# An antibody interface with the pyocin activator PrtN

The starting design was an antibody Fv modelled against the pyocin activator protein PrtN from Pseudomonadota.

Target sequence: MSQVSTFFALLAEYSESEVPLADVCQKYFGLSPAKAAARAGRHALPIPAWRGGSQKSIWLISLKDLAEFIDKQRELAWREWRLVNS

Starting design: VH: QVQLVQSGAEVKKPGASVKVSCKASGYTFAFSFIHWVRQAPGQGLEWVGWINALMGYTLYAQKFRGRVTMTRDTSISTAYMELSRLRSDDTAVYYCARKKFPIGVDNEGFDPWGRGTLVTVSS VL: QAVLTQPPSVSGAPGQRVTISCTGSSSNKGGDEDVHWYQQLPGTAPKLLIYENNKRASGVPDRFSGSKSGTSASLAITGLQAEDEADYYCQSFDDSTKGAVFGGGTQLTVL

Modelled complex:
Amino acid sequence: MSQVSTFFALLAEYSESEVPLADVCQKYFGLSPAKAAARAGRHALPIPAWRGGSQKSIWLISLKDLAEFIDKQRELAWREWRLVNS
Amino acid sequence: QVQLVQSGAEVKKPGASVKVSCKASGYTFAFSFIHWVRQAPGQGLEWVGWINALMGYTLYAQKFRGRVTMTRDTSISTAYMELSRLRSDDTAVYYCARKKFPIGVDNEGFDPWGRGTLVTVSS
Amino acid sequence: QAVLTQPPSVSGAPGQRVTISCTGSSSNKGGDEDVHWYQQLPGTAPKLLIYENNKRASGVPDRFSGSKSGTSASLAITGLQAEDEADYYCQSFDDSTKGAVFGGGTQLTVL
């Protein structure tokens, strides 16, 4: 049985290779949109964010980078679970 | 307990380079930023830069751009700061400090700090 | 770029209350940047006291408190004790440089 990759699962939900930070920051970083934007402006998020060609553009993040972040968090949770249950 | 253990004191001549290490334990090193802050004798704290331990990205204070390089090795939970073309006014204690990733808690405080590495630059 | 101004020194007698101010010079983003406070005992590394303006770090007694109004932040220490004699730094992030900035530090003397 093959696993659906985290990237393809995200792509199925968001339909684009980039996503507004505001749409995902609460679920994956536990930050309000305002707090996430402040972090993005000084590169203080776990993964990079950028604006388009304008300072008024919304903040975007890569679905690929987000998928990698999610995968690393899951790997660490599995490692801890195995240590406790072995 | 969460700790940052730094390499020992260094004595260097002007023009040389120094590389300070900062080994983390008691937490998941990859899920943090490591900030470097220095303090000249009798002076205040001065921010040098940070490295994102997960992705490897860095940001350096303008004053140090071109002379500082920050790296990390996640396999041994260690961050490094290298400062080149040393001058006498680079004499300071160099601290590493953790800033946790903002996951679930919006905390940008530096905690913990290493004990510091004295770098002395003299002719 | 932001500058954080602290008084160079403050003093108080045991049991008294002292405050240490931290005033930002940044004008156009308002007071949205959080302020953090550190204690540096003589010969030691800084230690986090207060984060995000008013939240105490783990293990910090409630006689330490922080507040912020606009561009001005304050650290208050009540029930002053001899072991509180230290240097205290405020720290924030500078939106223009994208980095951290520290205040100049305040030397607290307990009389």
């Amino acid at each position: 049985m093959s696993q659906v990759s985290t990237f393809f699962a995200l792509l199925a939900e968001y339909s684009e290779s980039e996503v507004p930070l505001a749409d995902v920051c609460q679920k994956y970083f536990g930050l309000s949109p305002a707090k996430a934007a402040a972090r993005a402006g000084r590169h203080a998020l776990p993964i990079p964010a950028w604006r388009g060609g304008s300072q008024k553009s919304i903040w975007l993040i890569s679905l690929k980078d987000l998928a990698e972040f999610i995968d690393k968090q899951r790997e660490l949770a599995w490692r801890e679970w195995r240590l406790v249950n072995s | 307990q969460v700790q940052l253990v730094q390499s020992g004191a260094e004595v260097k001549k002007p023009g040389a380079s120094v590389k300070v290490s900062c080994k983390a334990s008691g937490y998941t090193f990859a899920f943090s930023f490591i900030h470097w802050v220095r303090q000249a004798p009798g002076q205040g704290l001065e921010w040098v830069g940070w490295i994102n331990a997960l992705m490897g990205y860095t940001l350096y204070a303008q004053k140090f751009r071109g002379r500082v390089t920050m790296t990390r090795d996640t396999s041994i939970s260690t961050a490094y700061m290298e400062l080149s073309r040393l001058r006498s006014d680079d004499t300071a204690v160099y601290y590493c400090a953790r800033k946790k990733f903002p996951i679930g808690v919006d905390n940008e405080g530096f905690d913990p700090w290493g004990r510091g590495t004295l770098v002395t630059v003299s002719s | 770029q932001a500058v954080l101004t602290q008084p160079p020194s403050v003093s108080g007698a045991p049991g008294q209350r002292v405050t240490i101010s931290c005033t930002g010079s940044s004008s156009n983003k308002g007071g949205d940047e959080d302020v953090h406070w550190y204690q540096q005992l003589p010969g030691t590394a800084p230690k986090l006291l207060i984060y995000e303006n008013n939240k105490r770090a783990s293990g910090v007694p409630d006689r330490f408190s922080g507040s912020k109004s606009g561009t001005s932040a304050s650290l208050a220490i009540t029930g002053l004790q001899a072991e509180d004699e230290a240097d205290y730094y405020c720290q924030s992030f500078d939106d223009s440089t994208k980095g951290a900035v520290f205040g100049g530090g305040t030397q607290l003397t307990v009389l």

Antibody residues are labelled VH or VL and numbered sequentially along each chain; unlabelled residues belong to PrtN. The VH loops covered a largely nonpolar patch around Pro46, Phe69 and Leu76, while acidic side chains from both chains faced a basic patch of Lys35, Arg39 and Arg42. All structures and outcomes here are computed predictions, untested by experiment.

## CDR-H3 and the flanking aromatics

In round 1, VH Asp106Tyr weakened the modelled interaction. The aspartate had touched Leu31 and formed salt bridges with Lys35 and Arg39. The variant could not be placed reliably, but losing the charge was a plausible cause.

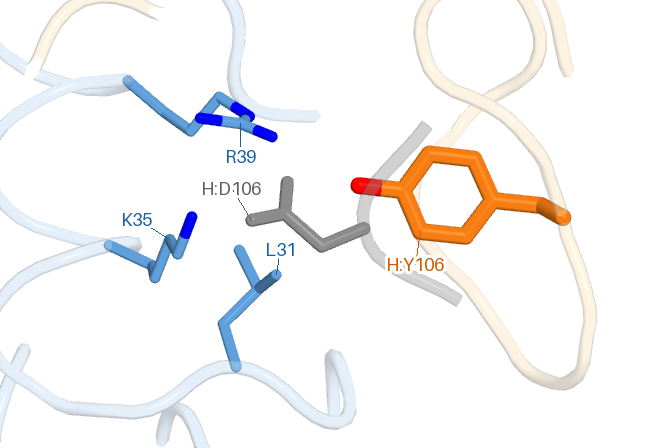
VH Asp106Tyr, overlaid on the earlier pose near Leu31, Lys35 and Arg39, with the old side chain gray, the new one orange and target residues blue. These views use one predicted model apiece and draw its polar contacts as dashes; only those that persist from model to model count as bonds in the text.

Round 2 combined VH Phe31Asp/Pro102Tyr, and the modelled interaction got weaker. The phenylalanine had rested against Phe69, Lys72, Gln73 and Leu76, and the proline against Leu31 and Pro46. No dependable pose emerged, and neither mutation could be singled out.

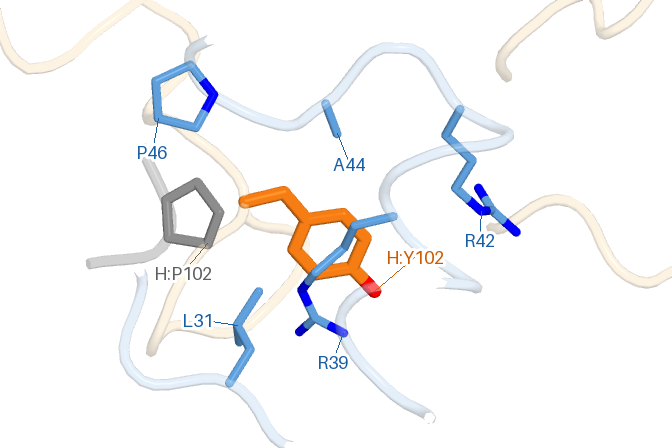
VH Pro102Tyr beside Leu31, Arg39, Arg42, Ala44 and Pro46.

VH Glu108Pro, in round 3, made the modelled interaction much weaker and left the pose uncertain. Proline could not replace the glutamate's salt bridges to Arg39 and Arg42, and may also have distorted the loop.

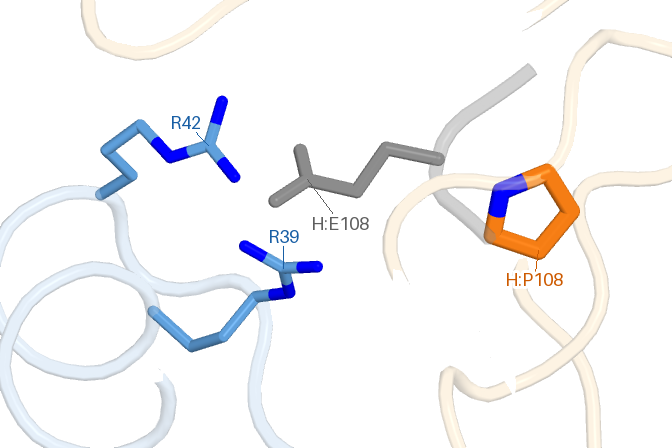
VH Glu108Pro beside Arg39 and Arg42.

Round 4, VH Phe31Asp/VL Phe93Tyr, left the modelled interaction essentially unchanged and was not kept. VH Asp31 traded the ring's packing for a hydrogen bond to Gln73, VH Ala30 reached Leu76, and VL Tyr93 preserved the contact with Arg42. This tolerance cast suspicion on VH Pro102Tyr in round 2.

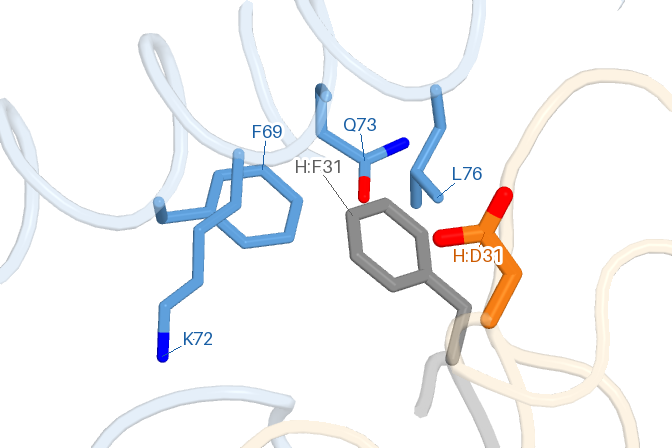
VH Phe31Asp facing Phe69, Lys72, Gln73 and Leu76.

With VH Phe101Trp/VL Phe93Gln in round 5, the modelled interaction weakened sharply. VH Phe101 had lain against Pro46 and Phe69, and VL Phe93 against Arg42. Crowding by tryptophan or loss of the VL ring could have been responsible, but no reliable structure was available to judge.

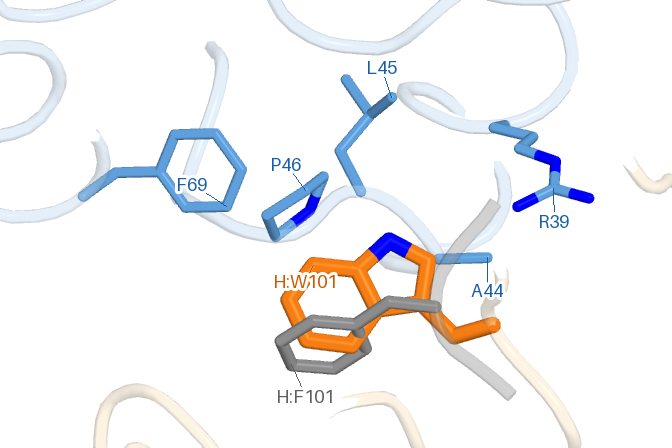
VH Phe101Trp among Arg39, Ala44, Leu45, Pro46 and Phe69.

Round 6 introduced VH Ile103Val/Gly104Pro, which strengthened the modelled interaction and gave the best design so far. The valine touched Phe29, whereas isoleucine had touched Phe69. Proline, lacking an amide hydrogen, gave up the glycine's backbone hydrogen bond with Phe29 and made no lasting contact. These shifts did not readily explain the gain; both mutations were carried forward.

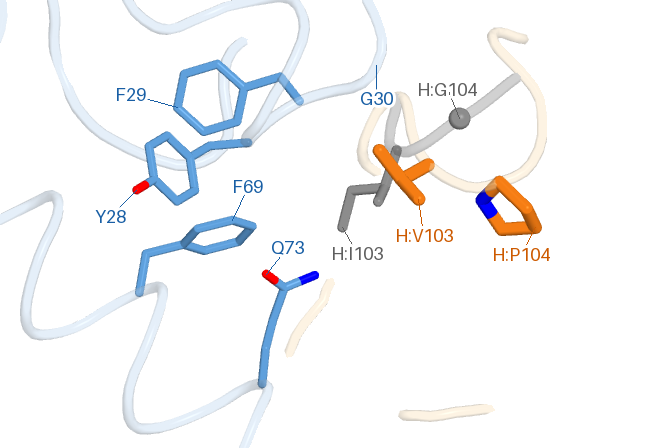
VH Ile103Val/Gly104Pro near Tyr28, Phe29, Gly30, Phe69 and Gln73.

## Along the target's Gly41 to Pro48 segment

In round 7, VH Phe33Leu/VL Lys98Thr produced a far weaker modelled interaction. The phenylalanine had contacted Ala44 and Leu45, and the lysine His43. The smaller replacements perhaps fell short of this loop, although their placement was uncertain.

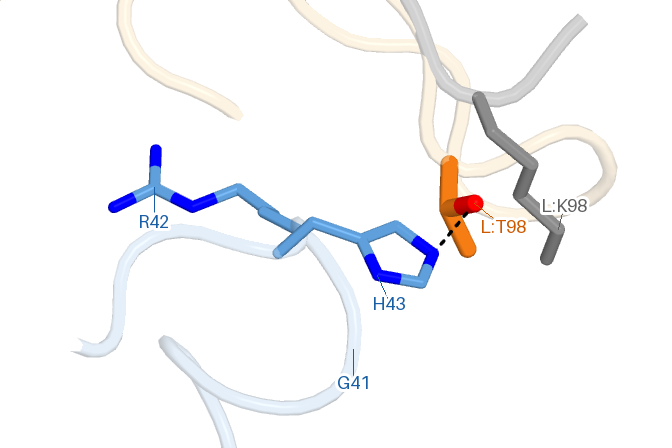
VL Lys98Thr beside Gly41, Arg42 and His43.

Round 8 tested VH Leu54Tyr, and the modelled interaction grew stronger. Tyrosine kept the leucine's contacts with Phe69 and Lys72, reached Ile47, and hydrogen-bonded to the backbone of Phe69. A ring tipped with a hydroxyl apparently suited this nonpolar site with an accessible backbone partner. The mutation joined the best design so far.

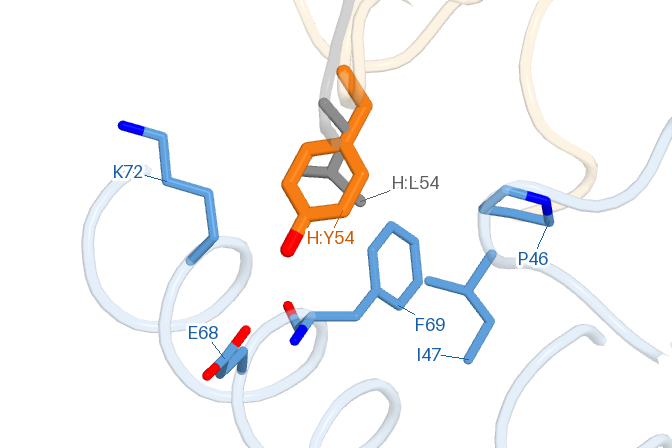
VH Leu54Tyr among Pro46, Ile47, Glu68, Phe69 and Lys72.

## The basic patch and the tip of CDR-H3

VH Glu108Asp/VL Phe93Leu greatly weakened the modelled interaction in round 9, leaving no trustworthy pose. Both original residues had engaged Arg42, and the glutamate Arg39 too. Aspartate kept the charge with less reach, while leucine stayed nonpolar without a flat ring; either difference might have mattered.

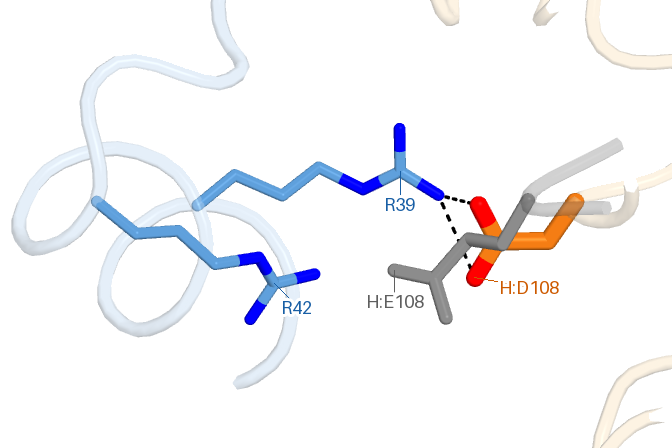
VH Glu108Asp beside Arg39 and Arg42.

Round 10 reversed two charges with VH Asp106Arg/VL Lys98Glu, and the modelled interaction became much weaker. The aspartate had paired with Arg39, while the lysine had hydrogen-bonded to the Gly41 backbone and lain along Arg42 and His43. The new pose was unresolved, but arginine would probably be repelled here, and glutamate could not donate that hydrogen bond.

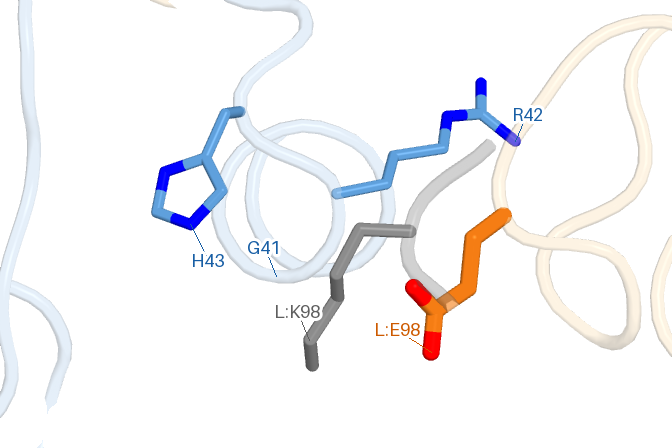
VL Lys98Glu near Gly41, Arg42 and His43.

The modelled interaction held steady with VL Phe93Trp in round 11. Tryptophan lay against Arg42 as phenylalanine had, and VL Lys98 lost its packing with Gly41. The best design so far stayed as it was.

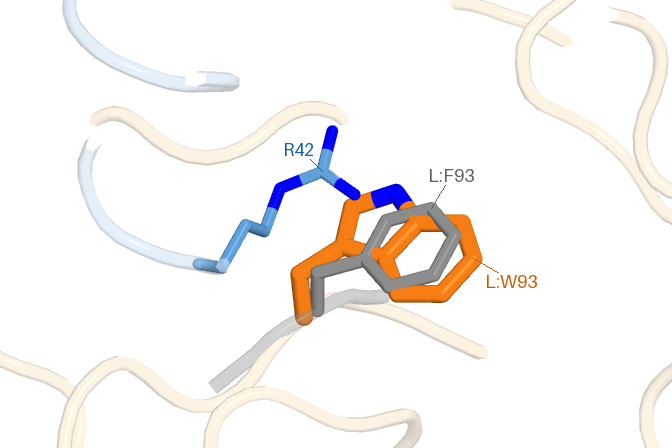
VL Phe93Trp beside Arg42.

In round 12, VH Val103Leu gave a weaker modelled interaction. Valine by now touched both Phe29 and Phe69, whereas leucine touched only Phe69. A compact side chain, branched close to the backbone, may have fitted better here.

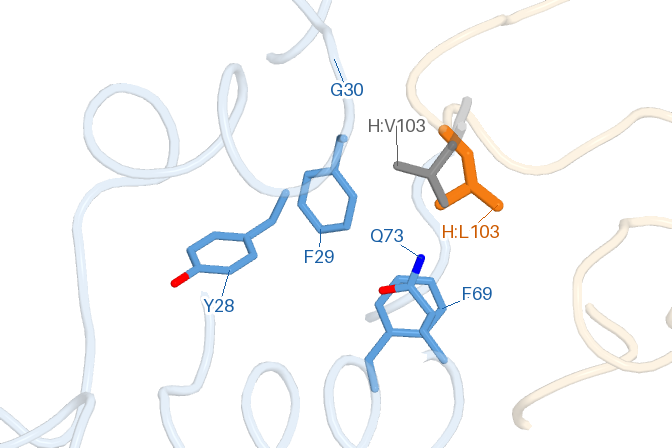
VH Val103Leu near Tyr28, Phe29, Gly30, Phe69 and Gln73.

Round 13 paired VH Pro104Gly/VL Phe93Trp; the modelled interaction became much stronger, and both were kept. Glycine only grazed Phe29, tryptophan retained the Arg42 contact, and VH Pro102 reached Arg39, while a few contacts were lost, including that of VH Val103 with Phe29. Since tryptophan alone had been neutral, the gain probably came from glycine or from the combination. The contacts did not explain its size, though a more flexible loop may have settled better. The result also suggested that valine had been the helpful mutation in round 6.

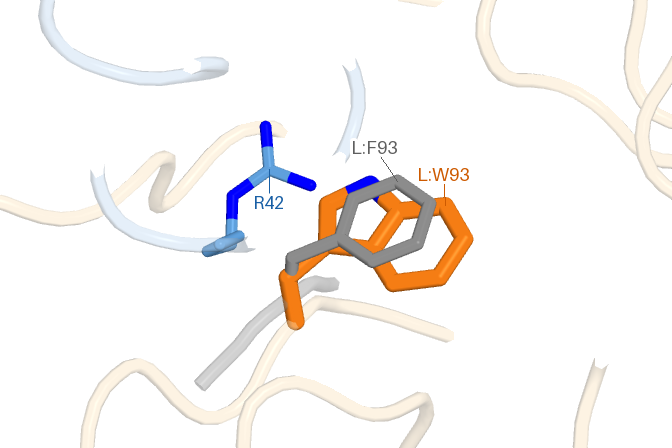
VL Phe93Trp, one mutation of the pair, beside Arg42.

VL Gly31Glu/Trp93Asp, in round 14, left the modelled interaction far weaker. VL position 31 made no stable contact before or after. VL Asp93 gained a salt bridge to Arg42, but VH Asp106 lost its contacts with Leu31 and Lys35. The new ion pair may have been a poor substitute for an aromatic face, although the two mutations were not tested separately.

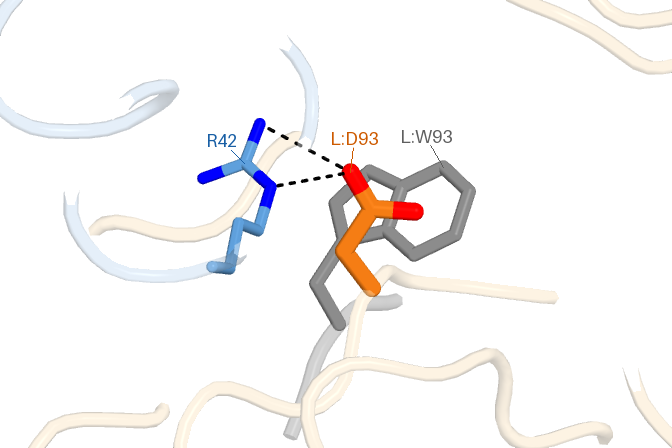
VL Trp93Asp beside Arg42.

## CDR-H1 and the sides of CDR-H3

Round 15 tried VH Phe31Tyr, which weakened the modelled interaction. The ring still met Lys72 and Leu76 but lost Phe69 and Gln73. Because aspartate had been tolerated in round 4, albeit with a second mutation, the hydroxyl's added bulk seemed a likelier cause than polarity alone.

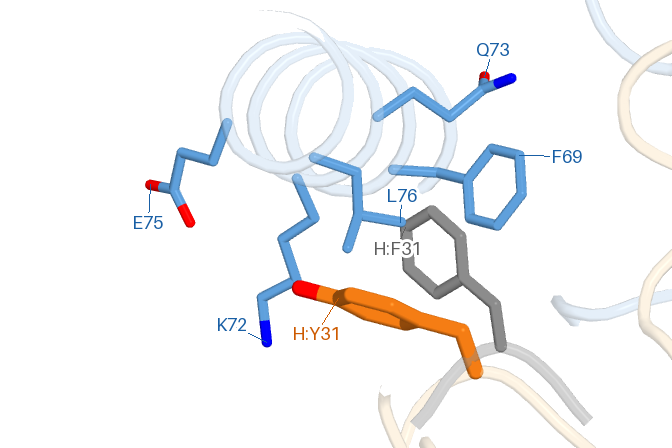
VH Phe31Tyr facing Phe69, Lys72, Gln73, Glu75 and Leu76.

With VH Lys99Gly in round 16, the modelled interaction got weaker. The lysine had sat near the like charges of Arg39 and Arg42, and glycine made no persistent contact. Relieving repulsion should have helped, so the side chain may instead have mattered for the shape of CDR-H3.

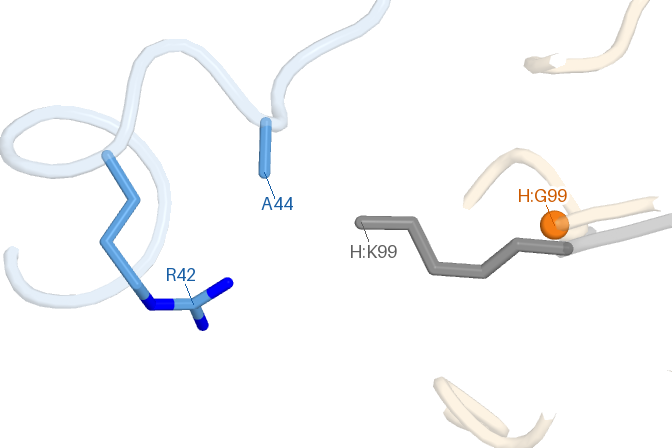
VH Lys99Gly near Arg42 and Ala44.

In round 17, VH Asn107Glu weakened the modelled interaction greatly. Asparagine had only brushed Arg39, and glutamate found no steady partner. So small a change in contacts did not account for the loss.

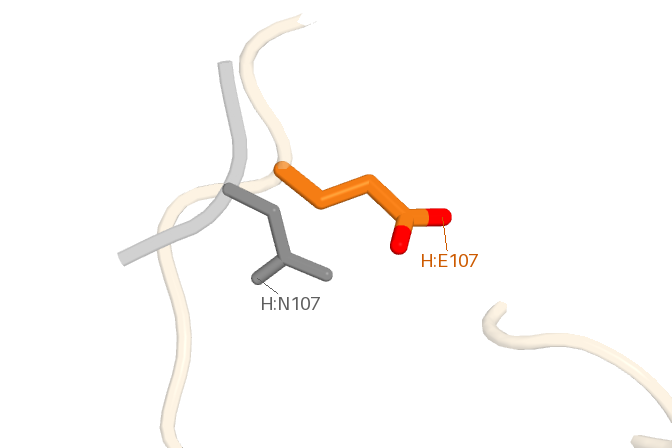
VH Asn107Glu, with no target residue close enough to be drawn.

## The whole interface

The best design overall came from round 13. It differed from the start by VH Leu54Tyr/Ile103Val and VL Phe93Trp, and its modelled interaction was much stronger, with a confidently predicted interface.

Final design: VH: QVQLVQSGAEVKKPGASVKVSCKASGYTFAFSFIHWVRQAPGQGLEWVGWINAYMGYTLYAQKFRGRVTMTRDTSISTAYMELSRLRSDDTAVYYCARKKFPVGVDNEGFDPWGRGTLVTVSS VL: QAVLTQPPSVSGAPGQRVTISCTGSSSNKGGDEDVHWYQQLPGTAPKLLIYENNKRASGVPDRFSGSKSGTSASLAITGLQAEDEADYYCQSWDDSTKGAVFGGGTQLTVL

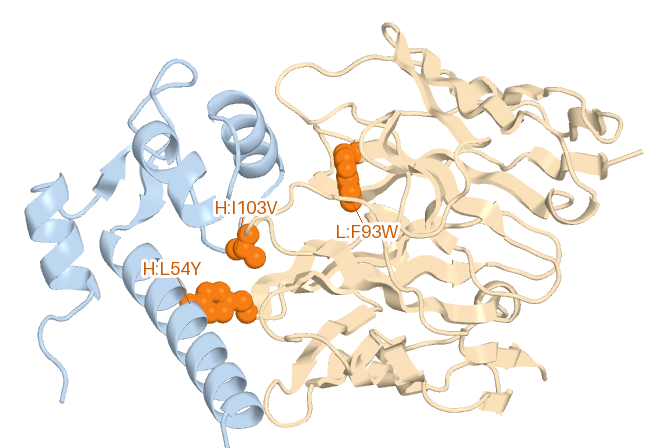
The final complex, with PrtN pale blue, the antibody pale orange and side chains that differ from the start as orange spheres.

At PrtN's basic patch, the predictions favored VH Asp106 and VH Glu108 as salt-bridge partners for Lys35, Arg39 and Arg42. The best design also placed an aromatic ring at VL position 93 against Arg42, and a hydrogen-bond donor, VL Lys98, at the Gly41 backbone. Around Pro46 and Phe69, the preferred arrangement combined VH Phe31, VH Tyr54 and VH Phe101 with compact VH Pro102 and VH Val103, followed by flexible VH Gly104.

The predictions argued against removing the CDR-H3 acids, enlarging that loop's nonpolar residues or stiffening its tip, although several of these lessons rested on paired mutations. They also discouraged choosing by charge alone: beside this basic patch, variants that added an acid or removed a lysine still had weaker modelled interactions.